Design review of a nanobody against putative defensin-like protein 233

The target is putative defensin-like protein 233 from Arabidopsis thaliana.

Target sequence: GAPPQDCWNLVTFPAKCGIHGKKKCFKEMESKYQQRFLQCTCKNLKPEPKSPKDEHDCTCQRANPYECNS

Starting nanobody, numbered sequentially along the chain: EVQLVESGGGLVKPGGSLRLSCAASGFSFSRTSMAWFRQAPGKEREFVSAILSSGLTLYADSVKGRFTISRDNAKNSLYLQMNSLRAEDTAVYYCAAKQKGKESVLFQEGYAYWGQGTLVTVSS

Predicted structure:
Amino acid sequence: GAPPQDCWNLVTFPAKCGIHGKKKCFKEMESKYQQRFLQCTCKNLKPEPKSPKDEHDCTCQRANPYECNS
Amino acid sequence: EVQLVESGGGLVKPGGSLRLSCAASGFSFSRTSMAWFRQAPGKEREFVSAILSSGLTLYADSVKGRFTISRDNAKNSLYLQMNSLRAEDTAVYYCAAKQKGKESVLFQEGYAYWGQGTLVTVSS
């Protein structure tokens, strides 16, 4: 396909970000994809009333943009 | 039932401005990453901008500095302020809501719910 310019992935994981949420997201995303990421942001999600468990989103930019569609 | 309804499209001269709105219902808006895509005649639907649940904003290179995405979680609404419009911005603009379990942010495959679109025409 066409060469990608930016490649961002967003994945939801259990628990809160914690003190080092950025580093946590790097570890979680690298473990999930077996790939390196250039940047990550961690954000705690507000629990839903019917499912009151802590979650966070990791939003990360892939180091290899050709793999962002998986 | 998830609904996304775009509005604010119209005819505008080059250099002008428009503000698009998207009214959302049927899902937890504040937990959901949202995006604008556009499709010009004869072209593939392309990414314009996203505002993620984290608050991170992303823009296609072609619109950086001219377009601003924003959201109002209290009103379940997504916005796109479009300034310095050019003829090549002519397209149907679509509001999209991210699909849980699909990680792609910049491609339409990462989005499950779509509005019907609002037409923006930039012409002299």

All structures and outcomes here are computed rather than measured, so real binding may differ.

The first round puts valine in place of the binder's Leu52 in CDR2 and aspartate in place of Glu103 in CDR3. The change is predicted to help greatly, and it becomes the baseline. Valine rests against the target's Leu10 and Thr59, as leucine does. Aspartate keeps the backbone hydrogen bond with target Leu10 and the hydrogen bond to target Tyr33, but stops packing against target Asn9. Shorter side chains may fit these strand residues more neatly, though neither swap is tested alone.

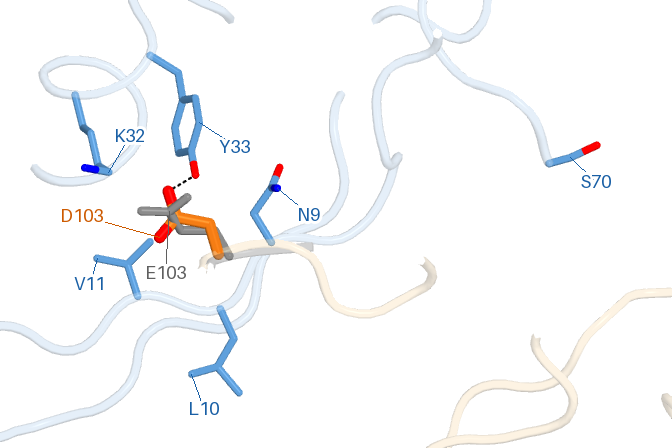
Aspartate in place of Glu103 near target Asn9, Leu10, Val11 and Tyr33, with the old side chain gray, the new one orange and the target blue. Only one of the repeated predictions is pictured each time, with dashes for its possible hydrogen bonds; the text counts only contacts that most of the models share.

Round two tries tyrosine in place of Arg31 in CDR1 and glutamate in place of Leu106 in CDR3. The pair is expected to leave binding weaker, so the baseline stands. Tyrosine still lies against target Leu45, but loses arginine's salt bridges to target Glu48 and Glu55 and its hydrogen bond to the backbone of target Lys46. Glutamate stays on target Trp8 but lets go of target Asp6. Both swaps plausibly worsen the charge match with these acidic residues.

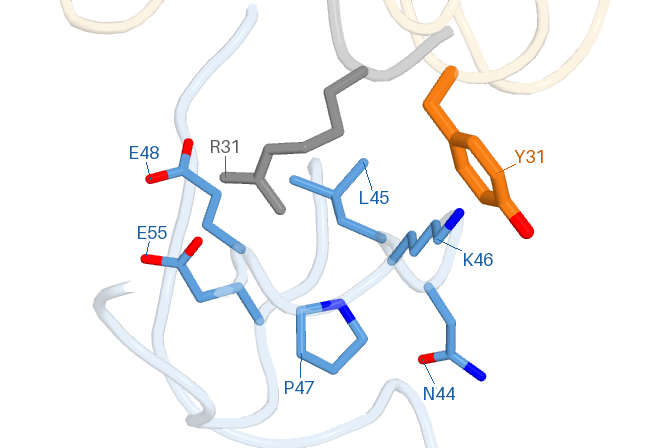
Tyrosine in place of Arg31, with target Leu45, Lys46, Glu48 and Glu55.

Round three places phenylalanine in place of Lys98 and lysine in place of Phe107, both in CDR3. With these included, the binder is predicted to track the baseline closely, and neither is kept. Phenylalanine settles against target Leu10, which lysine only grazes. Position 107 trades the target's Pro4, Gln5 and Asp6 for hydrogen bonds to the backbone of its Cys68 and Asn69. The gains and losses may cancel.

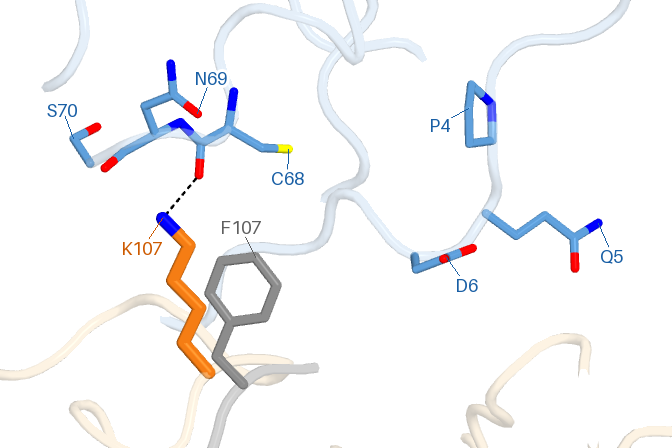
Lysine in place of Phe107, with target Pro4, Gln5, Asp6, Cys68 and Asn69.

Round four brings threonine in place of Ser28 in CDR1 and phenylalanine in place of Leu106. In the prediction the change seems to hurt, and it is dropped. Either residue at 28 only brushes target Glu48. Phenylalanine keeps leucine's contacts with the target's Asp6 and Trp8 and adds its Gln5, but the binder's Val105 loses a backbone hydrogen bond to target Asp6 and contact with target Leu10. The cost may lie in a shifted loop.

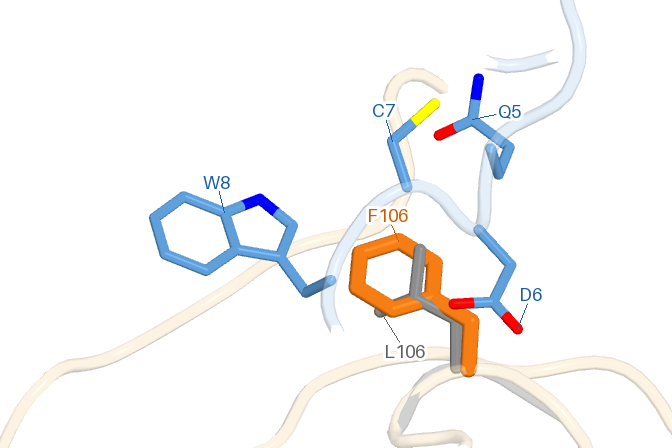
Phenylalanine in place of Leu106, with target Gln5, Asp6 and Trp8.

Round five tests methionine in place of Ser53 in CDR2 and threonine in place of Asp103. This leaves predicted binding far weaker, and the baseline holds. The original residues hydrogen-bond to target Asp57 and Tyr33, respectively. The variant cannot be placed reliably on the target, so loss of those bonds is only a possible cause.

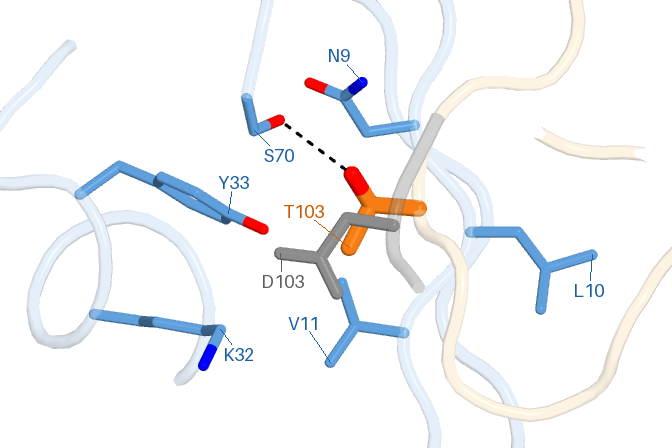
Threonine in place of Asp103, with target Leu10, Val11 and Tyr33.

Round six uses lysine in place of Ser28 and tyrosine in place of Asp103. Carrying both, the binder is expected to fall far short of the baseline, and they are discarded. No dependable complex emerges. Ser28 is peripheral while Asp103 bonds to the target's Leu10 and Tyr33, so a bulky ring at 103 is the likelier problem, though it is not isolated.

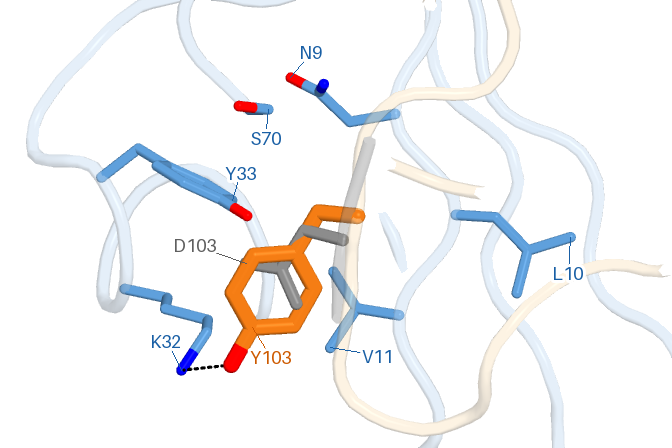
Tyrosine in place of Asp103, with target Leu10, Val11 and Tyr33.

Round seven puts isoleucine in place of Arg31 and arginine in place of Leu56 in CDR2. The change is predicted to hurt badly and is not kept. The new contacts are uncertain, but isoleucine cannot form salt bridges with target Glu48 and Glu55, and arginine brings a charge to where leucine lies against target Trp8.

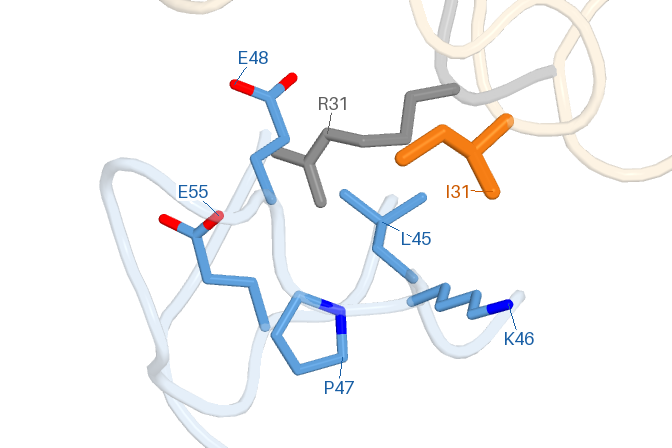
Isoleucine in place of Arg31, with target Leu45, Glu48 and Glu55.

Round eight tries threonine in place of Ser53 and glutamine in place of Phe107. The pair is expected to leave binding tighter, and both swaps enter the baseline. Threonine keeps the hydrogen bond to target Asp57 and adds contact with target Leu45, presumably through its extra methyl group. Glutamine gives up the target's Pro4, Gln5 and Asp6 and merely skims its Cys68. The contacts make threonine the easier explanation, but the two effects cannot be separated.

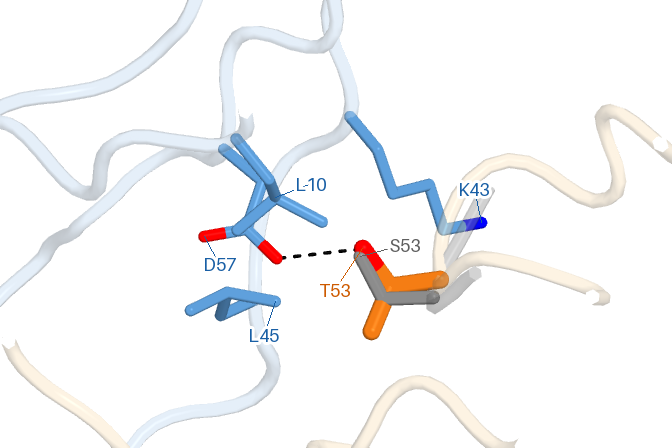
Threonine in place of Ser53, with target Leu45 and Asp57.

Round nine combines phenylalanine in place of Lys98 with arginine in place of Ser104 in CDR3. With both present, the binder is predicted to outbind the baseline and replaces it. Phenylalanine again covers target Leu10. Serine hardly reaches the target, whereas the longer arginine lies against target Cys68 and hydrogen-bonds to target Asn69. These additions appear to outweigh the packing that the binder's Asp103 loses on target Val11 and Tyr33.

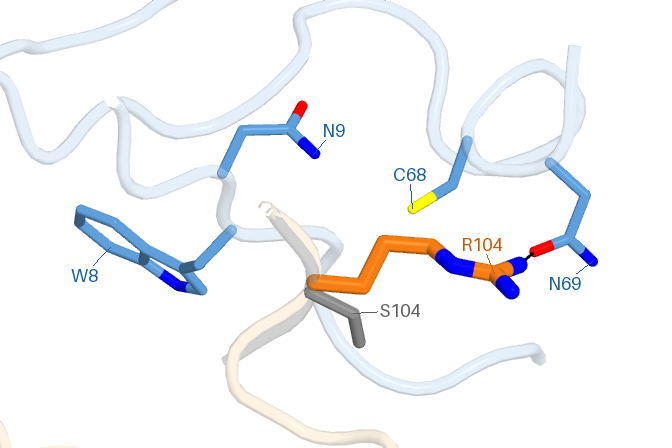
Arginine in place of Ser104, with target Trp8, Asn9, Cys68 and Asn69.

Round ten tests leucine in place of Val105 in CDR3 and arginine in place of Gln107. The change seems to hurt, although this prediction is uncertain, and the baseline stays. Leucine preserves valine's backbone bond with target Trp8 and its packing on target Trp8 and Leu10. Arginine gains a hydrogen bond to target Asn69, while the binder's Ser54 loses its bond to target Thr41. That exchange does not clearly explain a decline.

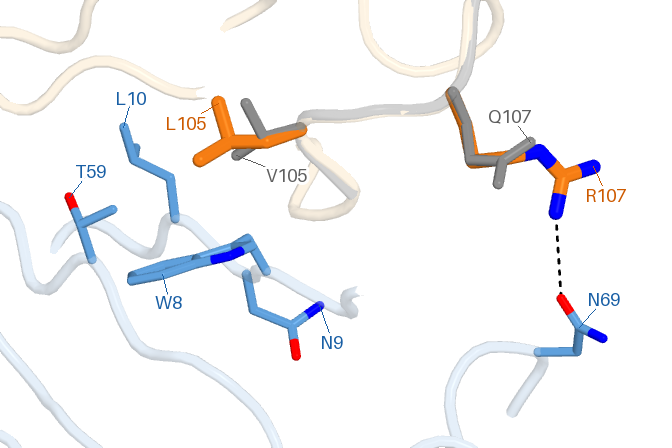
Leucine in place of Val105 and arginine in place of Gln107, with target Trp8, Leu10 and Asn69.

Round eleven pairs aspartate in place of Ser30 in CDR1 with arginine in place of Gln107. Predicted binding stays about as tight, and neither is adopted. Neither original residue holds a steady contact, and the replacements only graze target Lys46 and Pro3, respectively, which suggests both sit at the rim.

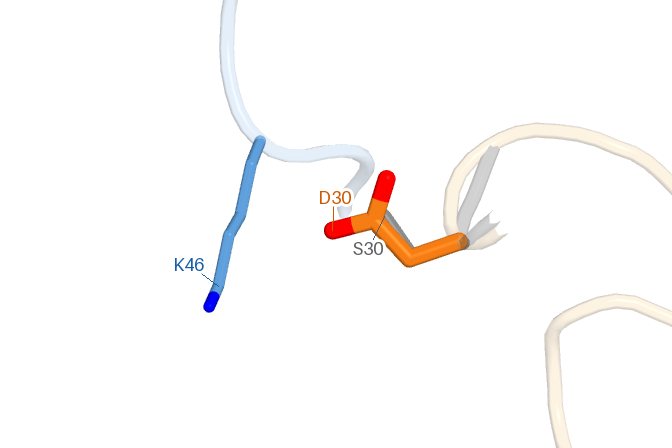
Aspartate in place of Ser30, with target Lys46.

Round twelve brings threonine in place of Ser54 in CDR2 and tryptophan in place of Val105. With these included, the binder is expected to underperform by a wide margin, so they are dropped. Serine hydrogen-bonds to target Thr41 and touches target Lys43, and valine pairs its backbone with target Trp8. Added bulk could disturb either site, but there is no trustworthy structure to show it.

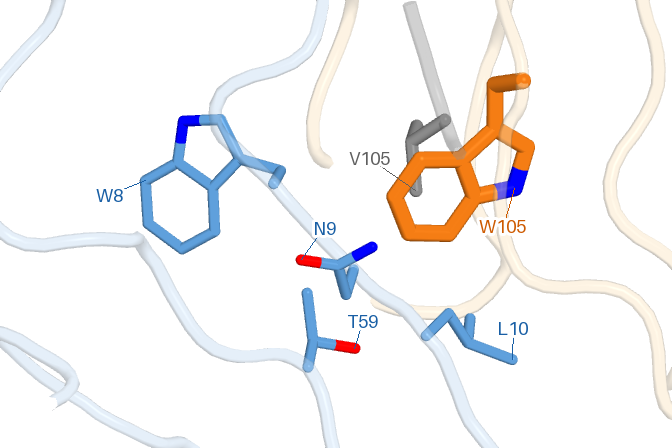
Tryptophan in place of Val105, with target Trp8, Asn9, Leu10 and Thr59.

Round thirteen puts tryptophan in place of Leu58 in CDR2 and tyrosine in place of Val105. The change is predicted to hurt, and the baseline remains. Both rings keep contact with target Trp8 and reach target Thr59. However, position 105 loses its backbone bond with target Trp8, and the binder's Val52 comes off target Leu10 and Thr59. The large rings appear to displace more useful contacts than they add.

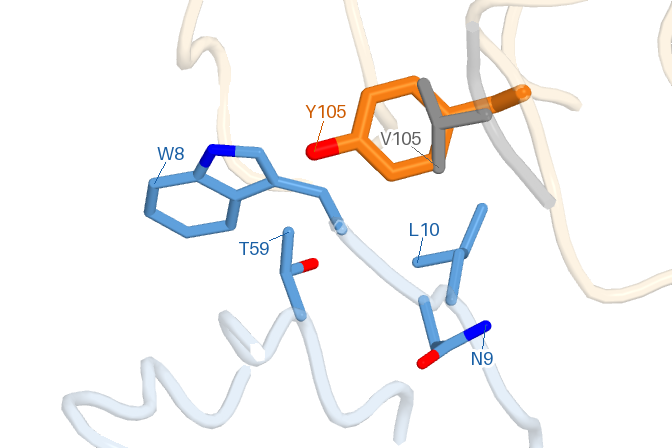
Tyrosine in place of Val105, with target Trp8, Asn9, Leu10 and Thr59.

Round fourteen tries threonine in place of Ser28 and leucine in place of Val105. The pair is expected to leave binding essentially unchanged and is not carried forward. Position 28 stays marginal beside target Glu48, and leucine reproduces valine's contacts. The bond from the binder's Ser54 to target Thr41 disappears again, apparently at little cost.

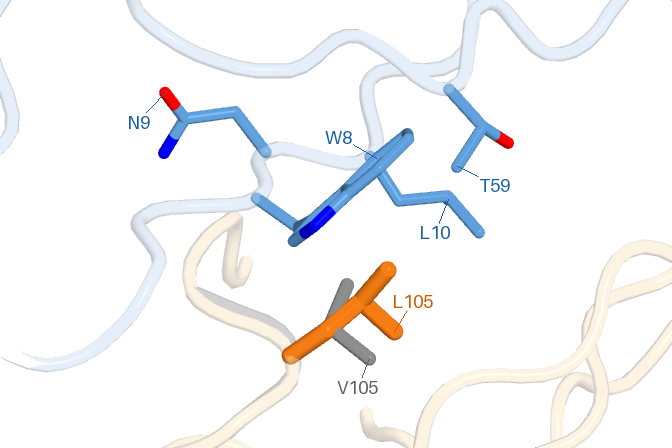
Leucine in place of Val105, with target Trp8 and Leu10.

Round fifteen combines leucine in place of Val105 with phenylalanine in place of Leu106. With both, the binder is predicted to match the baseline, which is retained. Leucine keeps the backbone bond to target Trp8 but packs only against target Leu10. Phenylalanine holds the target's Gln5 and Trp8 and adds its Asp6, with no evident net benefit.

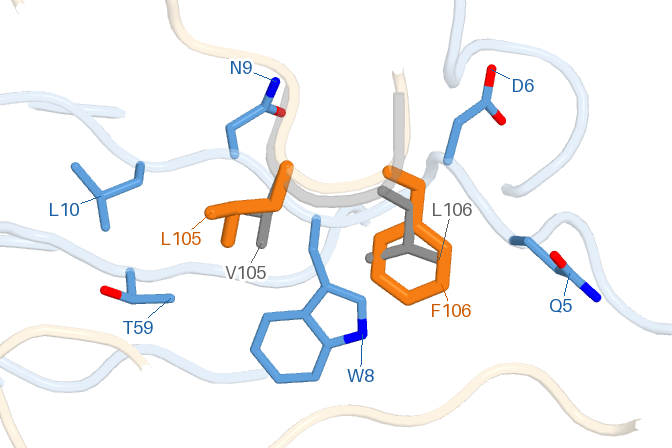
Leucine in place of Val105 and phenylalanine in place of Leu106, with target Gln5, Asp6, Trp8 and Leu10.

Round sixteen tests leucine in place of Val105 and proline in place of Gln108 in CDR3. The change seems to do nothing to predicted binding and is set aside. Leucine again behaves like valine, and neither residue at 108 engages the target steadily, which may be why proline is tolerated.

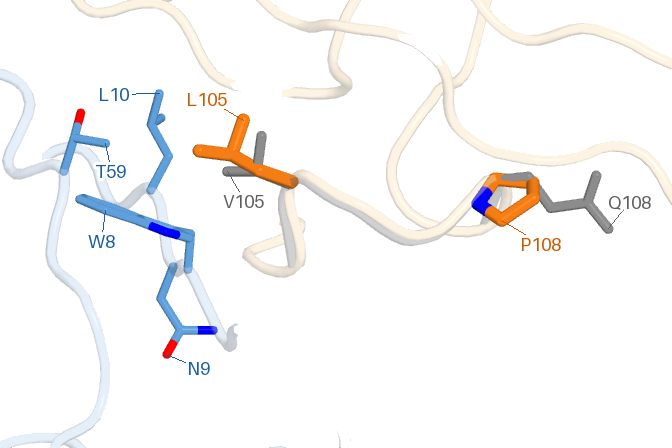
Leucine in place of Val105 and proline in place of Gln108, with target Trp8 and Leu10.

Round seventeen uses lysine in place of Thr53 and phenylalanine in place of Lys102 in CDR3. This leaves predicted binding much weaker, and both are rejected. Threonine fits against target Leu45 and Asp57, while Lys102 scarcely meets target Leu10. Lysine at 53 may be too long despite its complementary charge, but without a reliable complex the cause stays open.

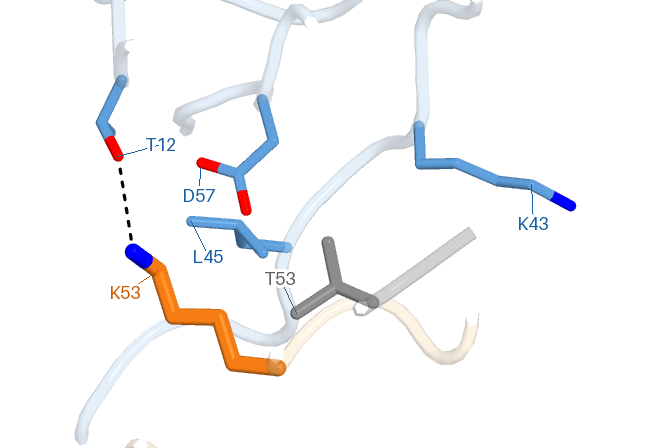
Lysine in place of Thr53, with target Lys43, Leu45 and Asp57.

Round eighteen puts alanine in place of Val52 and leucine in place of Val105. Carrying these, the binder is expected to underperform, and the baseline stands. Alanine barely reaches target Leu10 and Thr59, and the binder's Ser54 and Leu56 also lose contacts. Leucine keeps valine's contacts and is tolerated in several other pairings, so the shortened side chain at 52 is the likely cause.

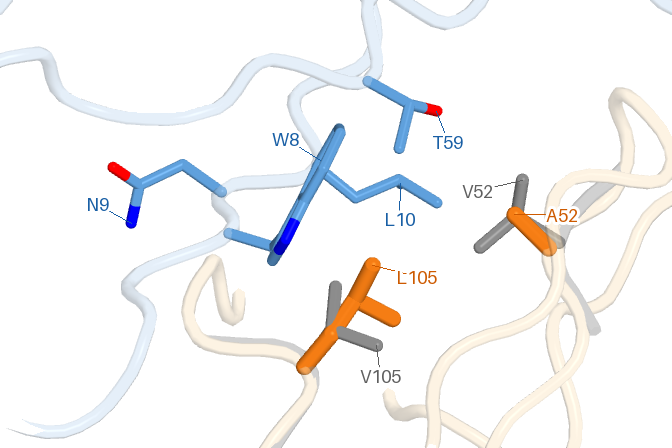
Alanine in place of Val52 and leucine in place of Val105, with target Trp8, Leu10 and Thr59.

The best design is the one from round nine, which differs from the start by Val52, Thr53, Phe98, Asp103, Arg104 and Gln107. It is predicted to be far better than the starting nanobody, with moderate confidence in its interface.

Final sequence: EVQLVESGGGLVKPGGSLRLSCAASGFSFSRTSMAWFRQAPGKEREFVSAIVTSGLTLYADSVKGRFTISRDNAKNSLYLQMNSLRAEDTAVYYCAAFQKGKDRVLQQEGYAYWGQGTLVTVSS

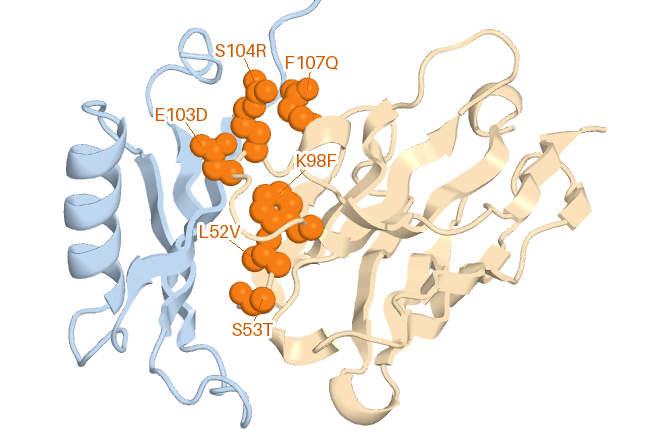
The final complex, with the target pale blue, the binder pale orange and the side chains that differ from the start as orange spheres.

The predictions favor a binder whose CDR3 backbone pairs with the target strand from Trp8 to Leu10. That calls for a short acidic residue at 103, which also bonds to target Tyr33, and valine or leucine at 105. Hydrophobic side chains surround this pairing: the binder's Leu56, Leu58 and Leu106 cover target Trp8, and its Val52 and Phe98 cover target Leu10. The preferred polar anchors are arginine at 31 for target Glu48 and Glu55, a small hydroxyl-bearing residue at 53 for target Asp57, and arginine at 104 reaching target Asn69. Binder positions 28, 30 and 108 appear to offer little.

Because swaps come in pairs, the warnings are inferences. The predictions argue against removing the charge at 31, shrinking 52 to alanine, and placing long side chains at 53, threonine or tyrosine at 103, or large aromatic rings at 105.